Interviewer: The target is a family 3 extracellular solute-binding protein from Alphaproteobacteria.

Its sequence is: MKPLILYSLIAFFATTVAASTRPTITFTFYHYPPDIRVVDGKPTGRYIDQLNAVADTAGYDVRWMASTIDEEADMLNEGRRAICSTGRMPTPERAEKWAFLPYLFDVVPGDIVLTLPRYLDRLRAHGNIVSLAKDSTMIGTLLESGIYGEKVDTIIRSNPSWILRTGKTDFQLMSMVLAGRAHYTIVPKDQWEEAKRVIPGTSTLVALENYGAHPDYPIYIACSKGVPKETLRALADAMAQHGFPPGTLADH

The starting binder is: MSNIHELILKIARKADKYEKAGYTQSEIVEIAKKKLRKMIKETKDPKLKKNLKILLKYAFYFIIRPYY

Modelled complex:
Amino acid sequence: MKPLILYSLIAFFATTVAASTRPTITFTFYHYPPDIRVVDGKPTGRYIDQLNAVADTAGYDVRWMASTIDEEADMLNEGRRAICSTGRMPTPERAEKWAFLPYLFDVVPGDIVLTLPRYLDRLRAHGNIVSLAKDSTMIGTLLESGIYGEKVDTIIRSNPSWILRTGKTDFQLMSMVLAGRAHYTIVPKDQWEEAKRVIPGTSTLVALENYGAHPDYPIYIACSKGVPKETLRALADAMAQHGFPPGTLADH
Amino acid sequence: MSNIHELILKIARKADKYEKAGYTQSEIVEIAKKKLRKMIKETKDPKLKKNLKILLKYAFYFIIRPYY
Repeated sequence: MKPLILYSLIAFFATTVAASTRPTITFTFYHYPPDIRVVDGKPTGRYIDQLNAVADTAGYDVRWMASTIDEEADMLNEGRRAICSTGRMPTPERAEKWAFLPYLFDVVPGDIVLTLPRYLDRLRAHGNIVSLAKDSTMIGTLLESGIYGEKVDTIIRSNPSWILRTGKTDFQLMSMVLAGRAHYTIVPKDQWEEAKRVIPGTSTLVALENYGAHPDYPIYIACSKGVPKETLRALADAMAQHGFPPGTLADH
Repeated sequence: MSNIHELILKIARKADKYEKAGYTQSEIVEIAKKKLRKMIKETKDPKLKKNLKILLKYAFYFIIRPYY
């Protein structure tokens, strides 16, 4: 009698814990400091903390899955696997394929133009990035796959020899200017602030703000179509409870 | 030489070659870290050693592509 009762009590406790009070949702991540960092093999940072809290409020445990940017996009496009991203800029094409939660997740700081002090007056004489990018005497260095706004992107598409597109990271671009291989670059402001904290000599660069570089842009949580609608609704309601503002993408 | 930005650009060019050869970004970061640890042990120039330690700490900032 006691062994049977004891096994029932143990099974009851194990069942209540193991039966899990909560379902799981998968979020993909990739390294993007400081908001997404990998520490001891797991993601950390502001975005990770926020999404853990949102999922907890929605009644979900989070499974964090490391991916590349391309692997994440492929899973979002295919829709068979239920995953959510840490944030994506919405476009009409993406909104046809992906389920965007209708709350603004973050506003990513826009771009600034960086140069050396000795070139500052030459850049100021242009007054804006579009005029500067047309100047064949000023070598710019930009990301291989970067997007810089309609007018600058139009100049880039003509493949001018004075705009280098070989850099793959914002830190490489800043180093190219500091090493004297280019006169200027365009980087996100938050990458400029991080470089000043961690890489010696980057504070030598001078910034031109309000120079017509790409403005701040919104990002939203995007999920694959394989995520159940009730899960999307629970995540959206939790985002509202955490004070995320309604987005302008709200009714698709 | 001991210019940290020239070192960053050298590492970045090598990382690009490894990537084109099919290595993952994580594998490239670990290769770069191993090479940096060896250089730190072998160098006697204090300025170069300091710069190499910074590069070891932040290797993934100039190898791992940011999301855009």

All structures and binding outcomes here are predictions from modelled complexes, not measurements.

Does E19W, in the binder's first helix, give tighter binding than the starting design?

Designer: No, predicted binding is weaker. The glutamate only grazes target K168, and with tryptophan the binder has no reliable placement. Losing a negative charge near that lysine may matter, but so faint a contact explains little.

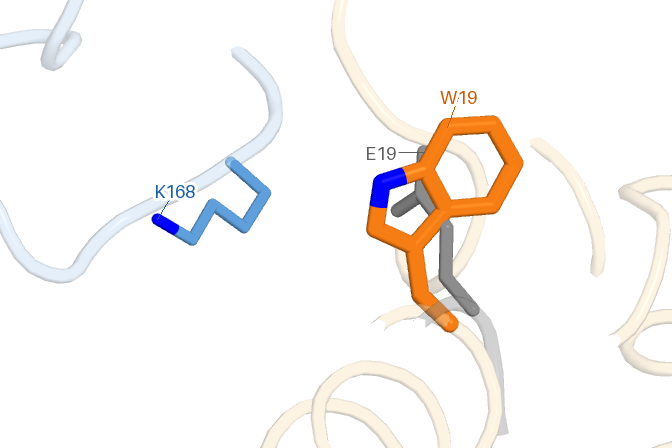
E19W beside target K168, with the old side chain gray, the new one orange and the target blue. The close-ups each come from a single predicted structure, whose polar contacts are dashed; the description keeps to bonds found in a majority of the models.

Interviewer: Do A12I and Y67F together leave binding unchanged?

Designer: No, predicted binding drops sharply. Binder A12, in the first helix, rests against target Q172, while Y67, in the binder's tail loop, meets target Y30 and I69. The variant's pose is uncertain. Isoleucine could crowd the helix face, or the tyrosine hydroxyl could be missed, but the effects can't be separated.

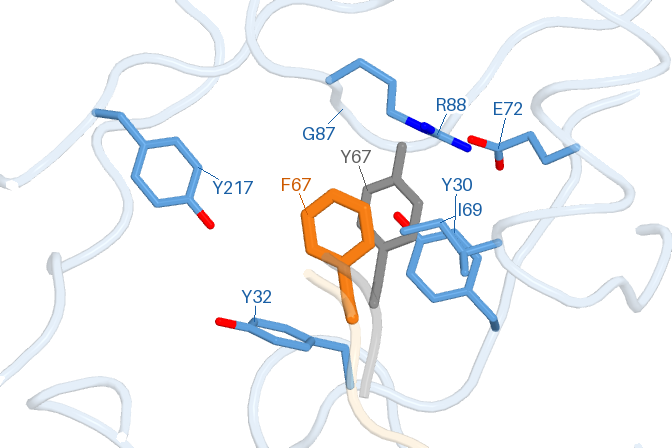
Y67F among target residues including Y30, Y32 and I69.

Interviewer: Up, down, or flat: how does L9Q affect binding?

Designer: Far down, in the prediction. This first-helix leucine lies against target S175, M176 and R181, and with glutamine no dependable complex emerges. A polar amide is probably a poor replacement for a hydrophobic side chain next to that methionine.

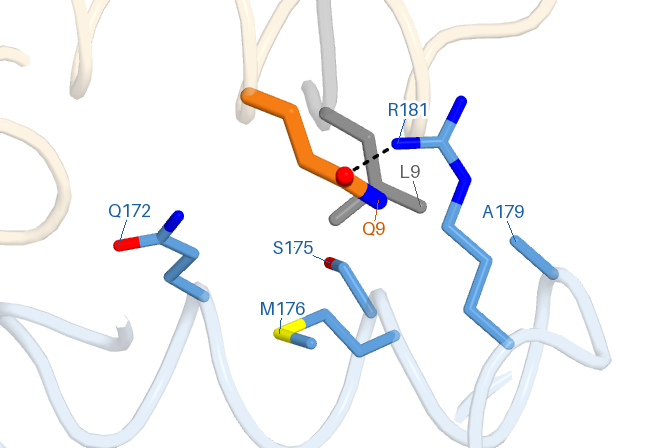
L9Q with target S175, M176 and R181 nearby.

Interviewer: Does the H5I variant bind more tightly than the running best?

Designer: No, it is expected to bind more weakly. From the first helix, binder H5 touches target S175 and L178 and hydrogen-bonds to S175 and the backbone of target P200. The variant's placement is unclear, but an isoleucine side chain cannot make those bonds, which plausibly accounts for the loss.

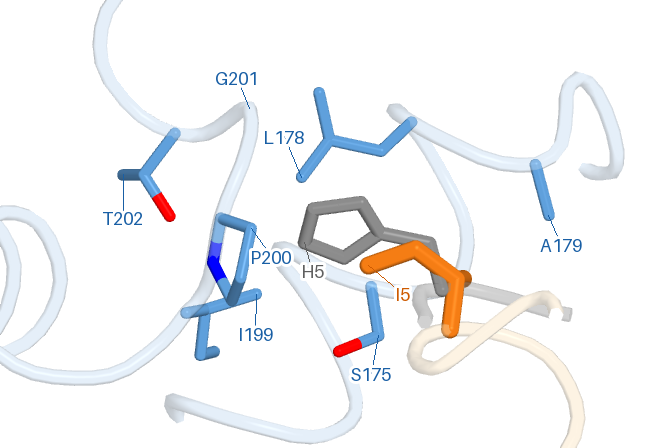
H5I near target S175, L178 and P200.

Interviewer: Is binding unchanged with I8Q and Y67Q?

Designer: No, modelled binding falls a long way. Binder I8, in the first helix, sits against target S175, and binder Y67 against target Y30 and I69. With glutamines there, no convincing pose appears. Both substitutions give up nonpolar surface, so either or both could be responsible.

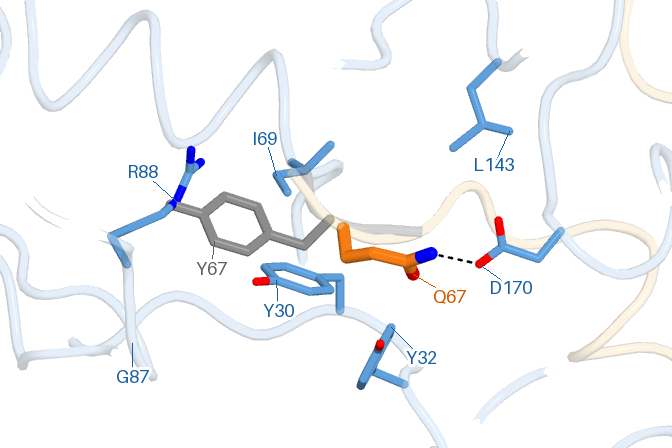
Y67Q with surrounding target residues, including Y30, I69 and D170.

Interviewer: Does I4Y send binding up, send it down, or leave it flat?

Designer: Down, as predicted by the model. Binder I4, near the start of the first helix, leans on target P200. A larger ring with a polar tip may fit that proline less well, though the variant is too uncertainly placed to show it.

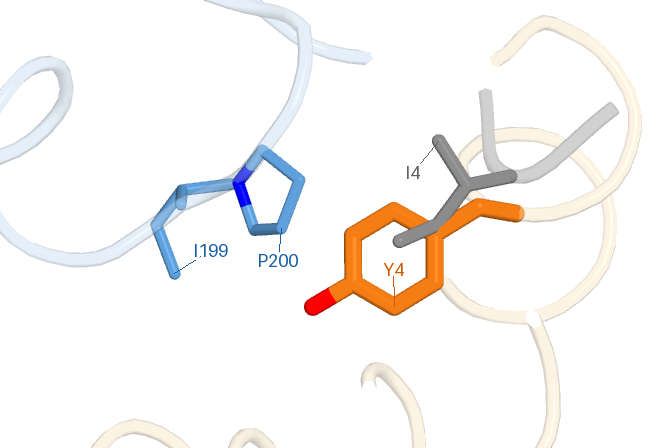
I4Y beside target I199 and P200.

Interviewer: Does I63E, in the binder's third helix, tighten binding?

Designer: No, predicted binding is much weaker, and the pose becomes unreliable. The isoleucine only brushes target T169, so direct contacts don't explain the size of the drop. It may help hold the binder's own fold together, where a charge could be disruptive.

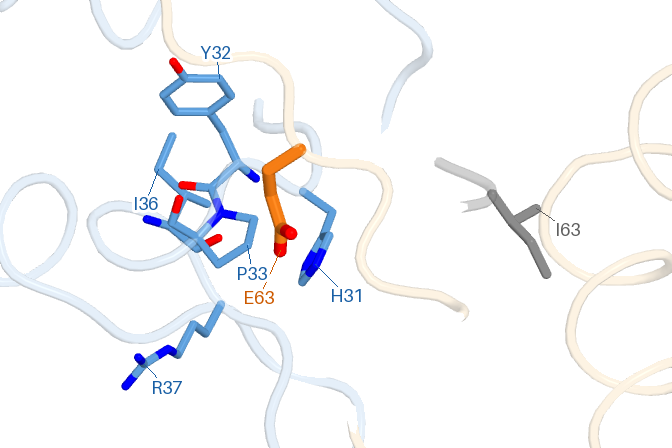
I63E laid onto the earlier design's pose, near target H31, P33 and R37.

Interviewer: Does combining D16W with I54S leave binding as it is?

Designer: No, computed binding declines steeply. Binder D16, in the first helix, forms a salt bridge with target K168, and binder I54, in the third, contacts target P200. The variant has no trustworthy pose, and losing either the charge or the hydrophobic bulk could hurt. The starting design remains the running best.

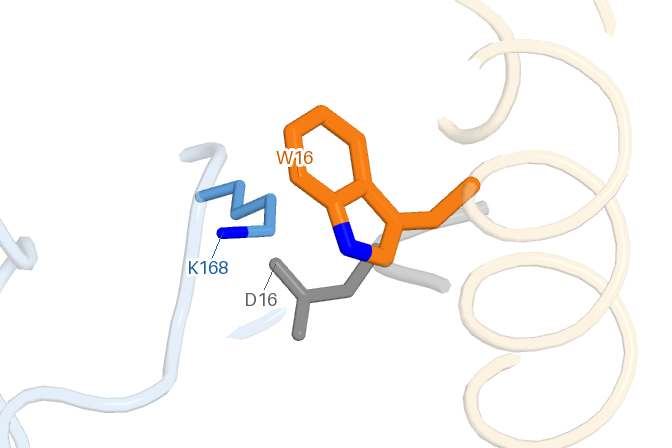
D16W next to target K168.

Interviewer: Up, down, or flat for F60E?

Designer: Up, by a large predicted margin. The phenylalanine, in the third helix, lies against target H31, whereas glutamate only skims target H31 and V38. Elsewhere, binder I4 gains contact with target I199. These small changes don't account for so large a gain, though removing the ring may let the helix settle better. This variant becomes the running best.

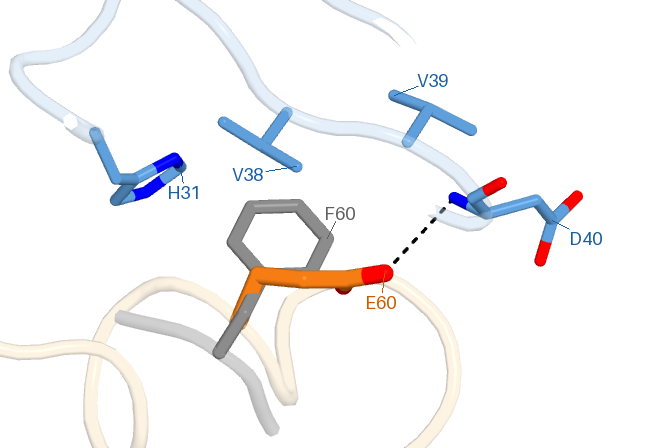
F60E alongside target H31, V38, V39 and D40.

Interviewer: Does adding E30D make it bind more tightly?

Designer: No, predicted binding is essentially unchanged. Neither acid keeps a steady contact with the target from this spot in the binder's second helix, so shortening the side chain probably matters little. The binder keeps E30.

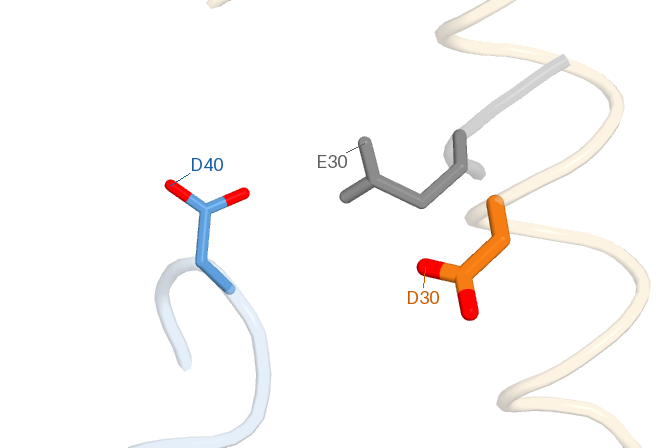
E30D shown with target D40.

Interviewer: Does Y61L leave binding unchanged?

Designer: No, it is predicted to weaken binding greatly. This third-helix tyrosine nestles among target P33, R37, F171, E194 and V198 and hydrogen-bonds to E194. Leucine retains P33, F171 and a backbone hydrogen bond to target T169, but loses R37, E194 and V198. The site seems to need the ring's reach, its hydroxyl, or both.

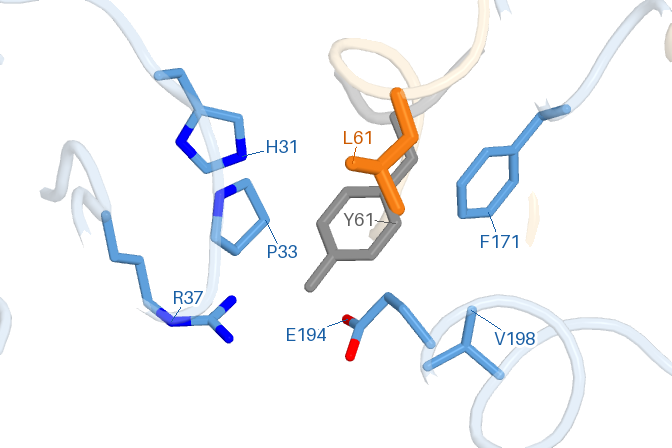
Y61L amid target P33, R37, F171, E194 and V198.

Interviewer: With E60N and P66I together, is binding up, down, or flat?

Designer: Well down, a large predicted loss. Asparagine at binder position 60 rests on target H31, which glutamate hardly reaches. In the tail loop, binder P66 touches target Y32 and T169, while isoleucine keeps only Y32. The missing charge or an altered loop could be to blame, and neither is isolated.

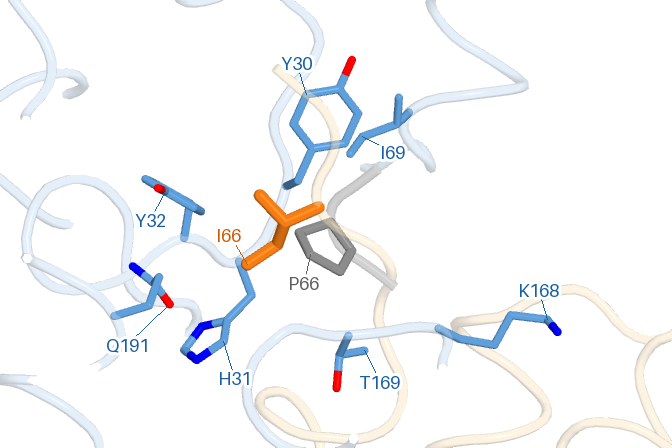
P66I near target Y32, K168 and T169.

Interviewer: Does the R65W variant bind more tightly than the running best?

Designer: No, modelled binding is weaker. Both side chains lie along target K168 from the tail loop. Binder E19 gains a salt bridge to that lysine, and binder F62 picks up target F171 and I199, but binder I4 loses target I199 and binder P66 loses target T169. The bulky ring may shift the binder, though this mixed exchange gives no clear cause.

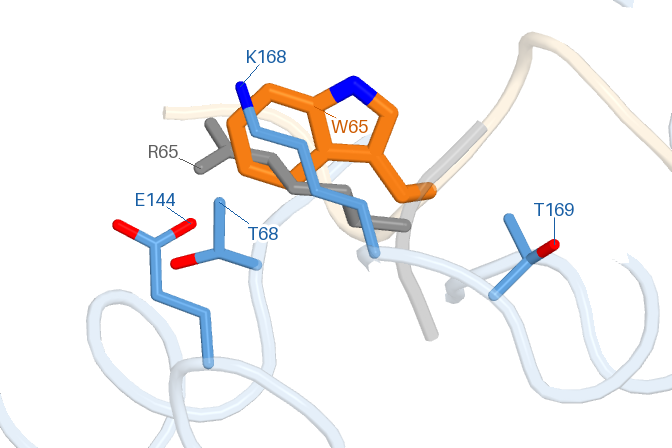
R65W with target T68, E144, K168 and T169.

Interviewer: Does binding stay the same with P66S?

Designer: No, predicted binding goes up. Serine gives up proline's contact with target Y32, keeps target T169 and adds target L143. Its backbone hydrogen-bonds to that of target K168, and it also bonds to the backbone and side chain of target D170. Proline has neither a backbone NH nor a hydroxyl, so these bonds probably drive the gain, even as binder I4 loses target I199. P66S joins F60E in the running best.

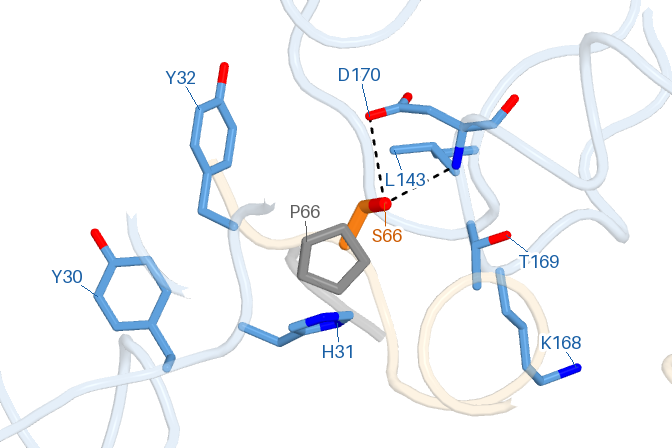
P66S among target Y32, L143, K168, T169 and D170.

Interviewer: Up, down, or flat for E6Q with R65Q?

Designer: Sharply down, by prediction. In the running best, binder E6 in the first helix forms a salt bridge with target R181, and binder R65 now forms one with target E144. Both vanish: Q6 just grazes target A179, and Q65 keeps only target K168. Binder S66 also loses target L143. New contacts from binder E19 to target K168, and from binder Y68 to target Y32 and D170, apparently don't compensate. Which lost charge matters more is unresolved.

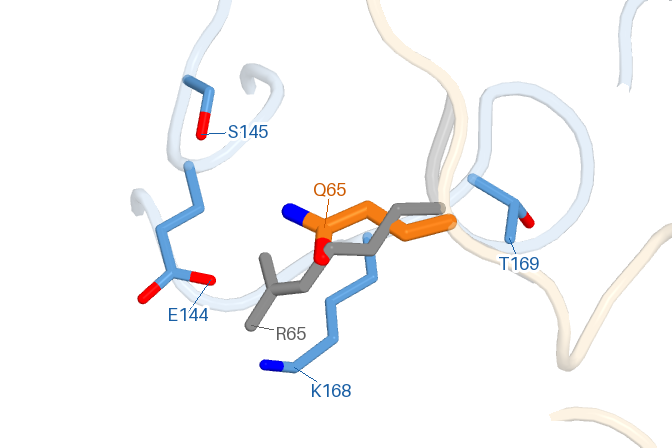
R65Q beside target E144, S145, K168 and T169.

Interviewer: Do R13E and Y58F together give tighter binding?

Designer: No, expected binding is about the same. Binder R13, in the first helix, sits near the like charge of target R181, while glutamate there finds no lasting partner. In the third helix, phenylalanine preserves the tyrosine's contacts with target R37 and V198. The repulsion and the hydroxyl both look minor, unless their effects cancel. Neither substitution is kept.

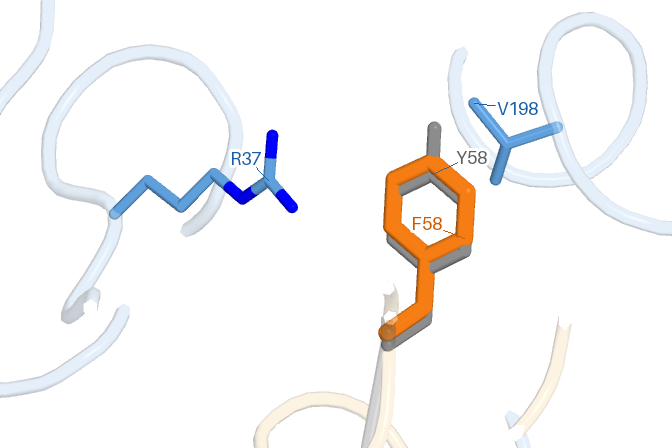
Y58F with target R37 and V198.

Interviewer: Does I64M leave binding unchanged?

Designer: Yes, essentially unchanged in the prediction. This tail-loop isoleucine touches target H31, and the longer methionine reaches target V38 as well. The extra contact seems to add little, and the running best stays as it is.

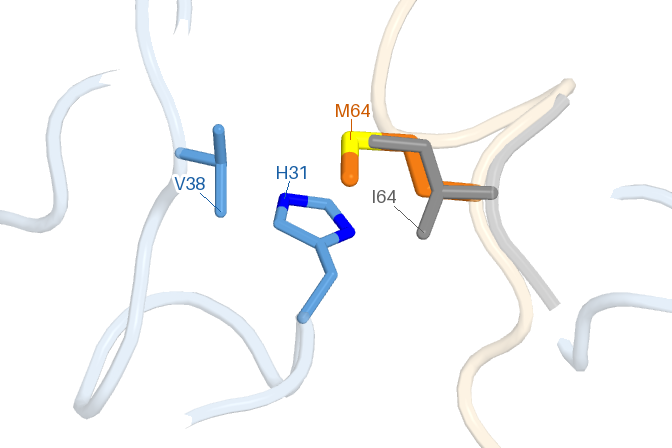
I64M next to target H31 and V38.

Interviewer: Up, down, or flat: how does I64M with Y68R affect binding?

Designer: Predicted binding goes up. Methionine again spans target H31 and V38. At the binder's C-terminus, tyrosine contacts target L143 and P188 and hydrogen-bonds to target D170. Arginine keeps that packing, adds target Y148, forms salt bridges with target D111 and D170, and hydrogen-bonds to the backbone of target I186. Since I64M alone is flat, a positive charge in this acidic site is the likely cause, though the substitutions may cooperate. Both are carried forward.

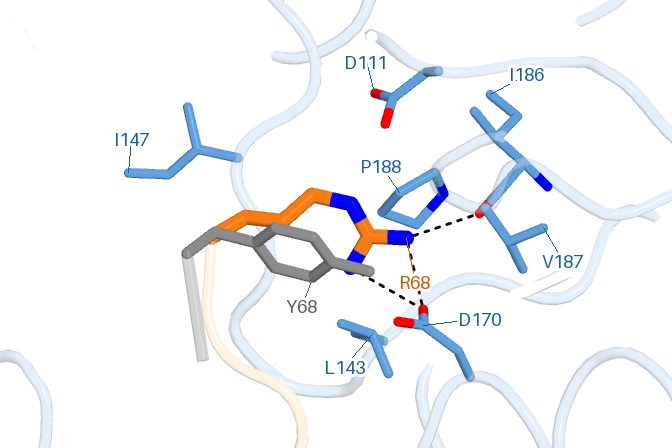
Y68R among target D111, L143, D170, I186 and P188.

Interviewer: Which design is best overall?

Designer: The one carrying F60E, I64M, P66S and Y68R. It is predicted to bind far better than the start, with a confidently modelled interface.

Its sequence is: MSNIHELILKIARKADKYEKAGYTQSEIVEIAKKKLRKMIKETKDPKLKKNLKILLKYAEYFIMRSYR

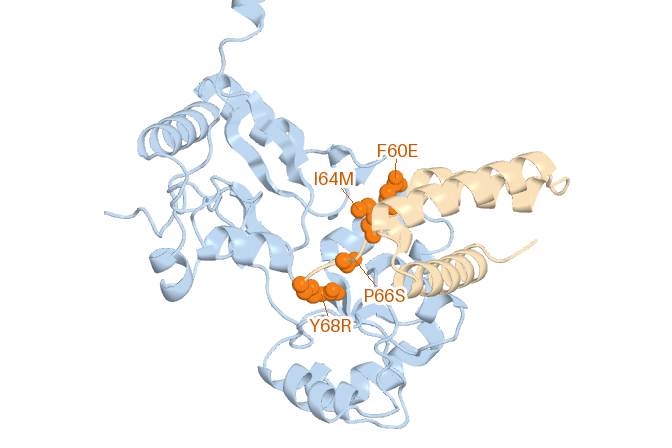
The whole final complex, with the target pale blue, the binder pale orange and side chains that differ from the start as orange spheres.

Interviewer: What does this target want from a binder?

Designer: On the binder's first helix, the predictions favor isoleucine at 4 against target P200, a hydrogen-bonding histidine at 5 by target S175, and hydrophobic leucine at 9 against target M176. On the third helix, they favor tyrosine at 61 reaching target E194, isoleucine at 63, and glutamate over phenylalanine at 60. In the final model, that glutamate rests on target V38 and hydrogen-bonds to the backbone of target D40, despite their like charges.

In the binder's tail, they favor arginine at 65 near target E144, a small hydrogen-bonding serine at 66 beside target K168 and D170, and a long, positive side chain at 68 for target D111 and D170. Binder positions 30 and 64 tolerate conservative changes.

They argue against bulky aromatics at binder positions 4, 19 and 65, polar replacements at 9 and 63, and aliphatic ones at 5 and 61. They also suggest preserving the salt bridges from binder E6 to target R181 and binder D16 to target K168, along with the packing of binder I8, A12, I54 and Y67, although that evidence comes only from paired substitutions.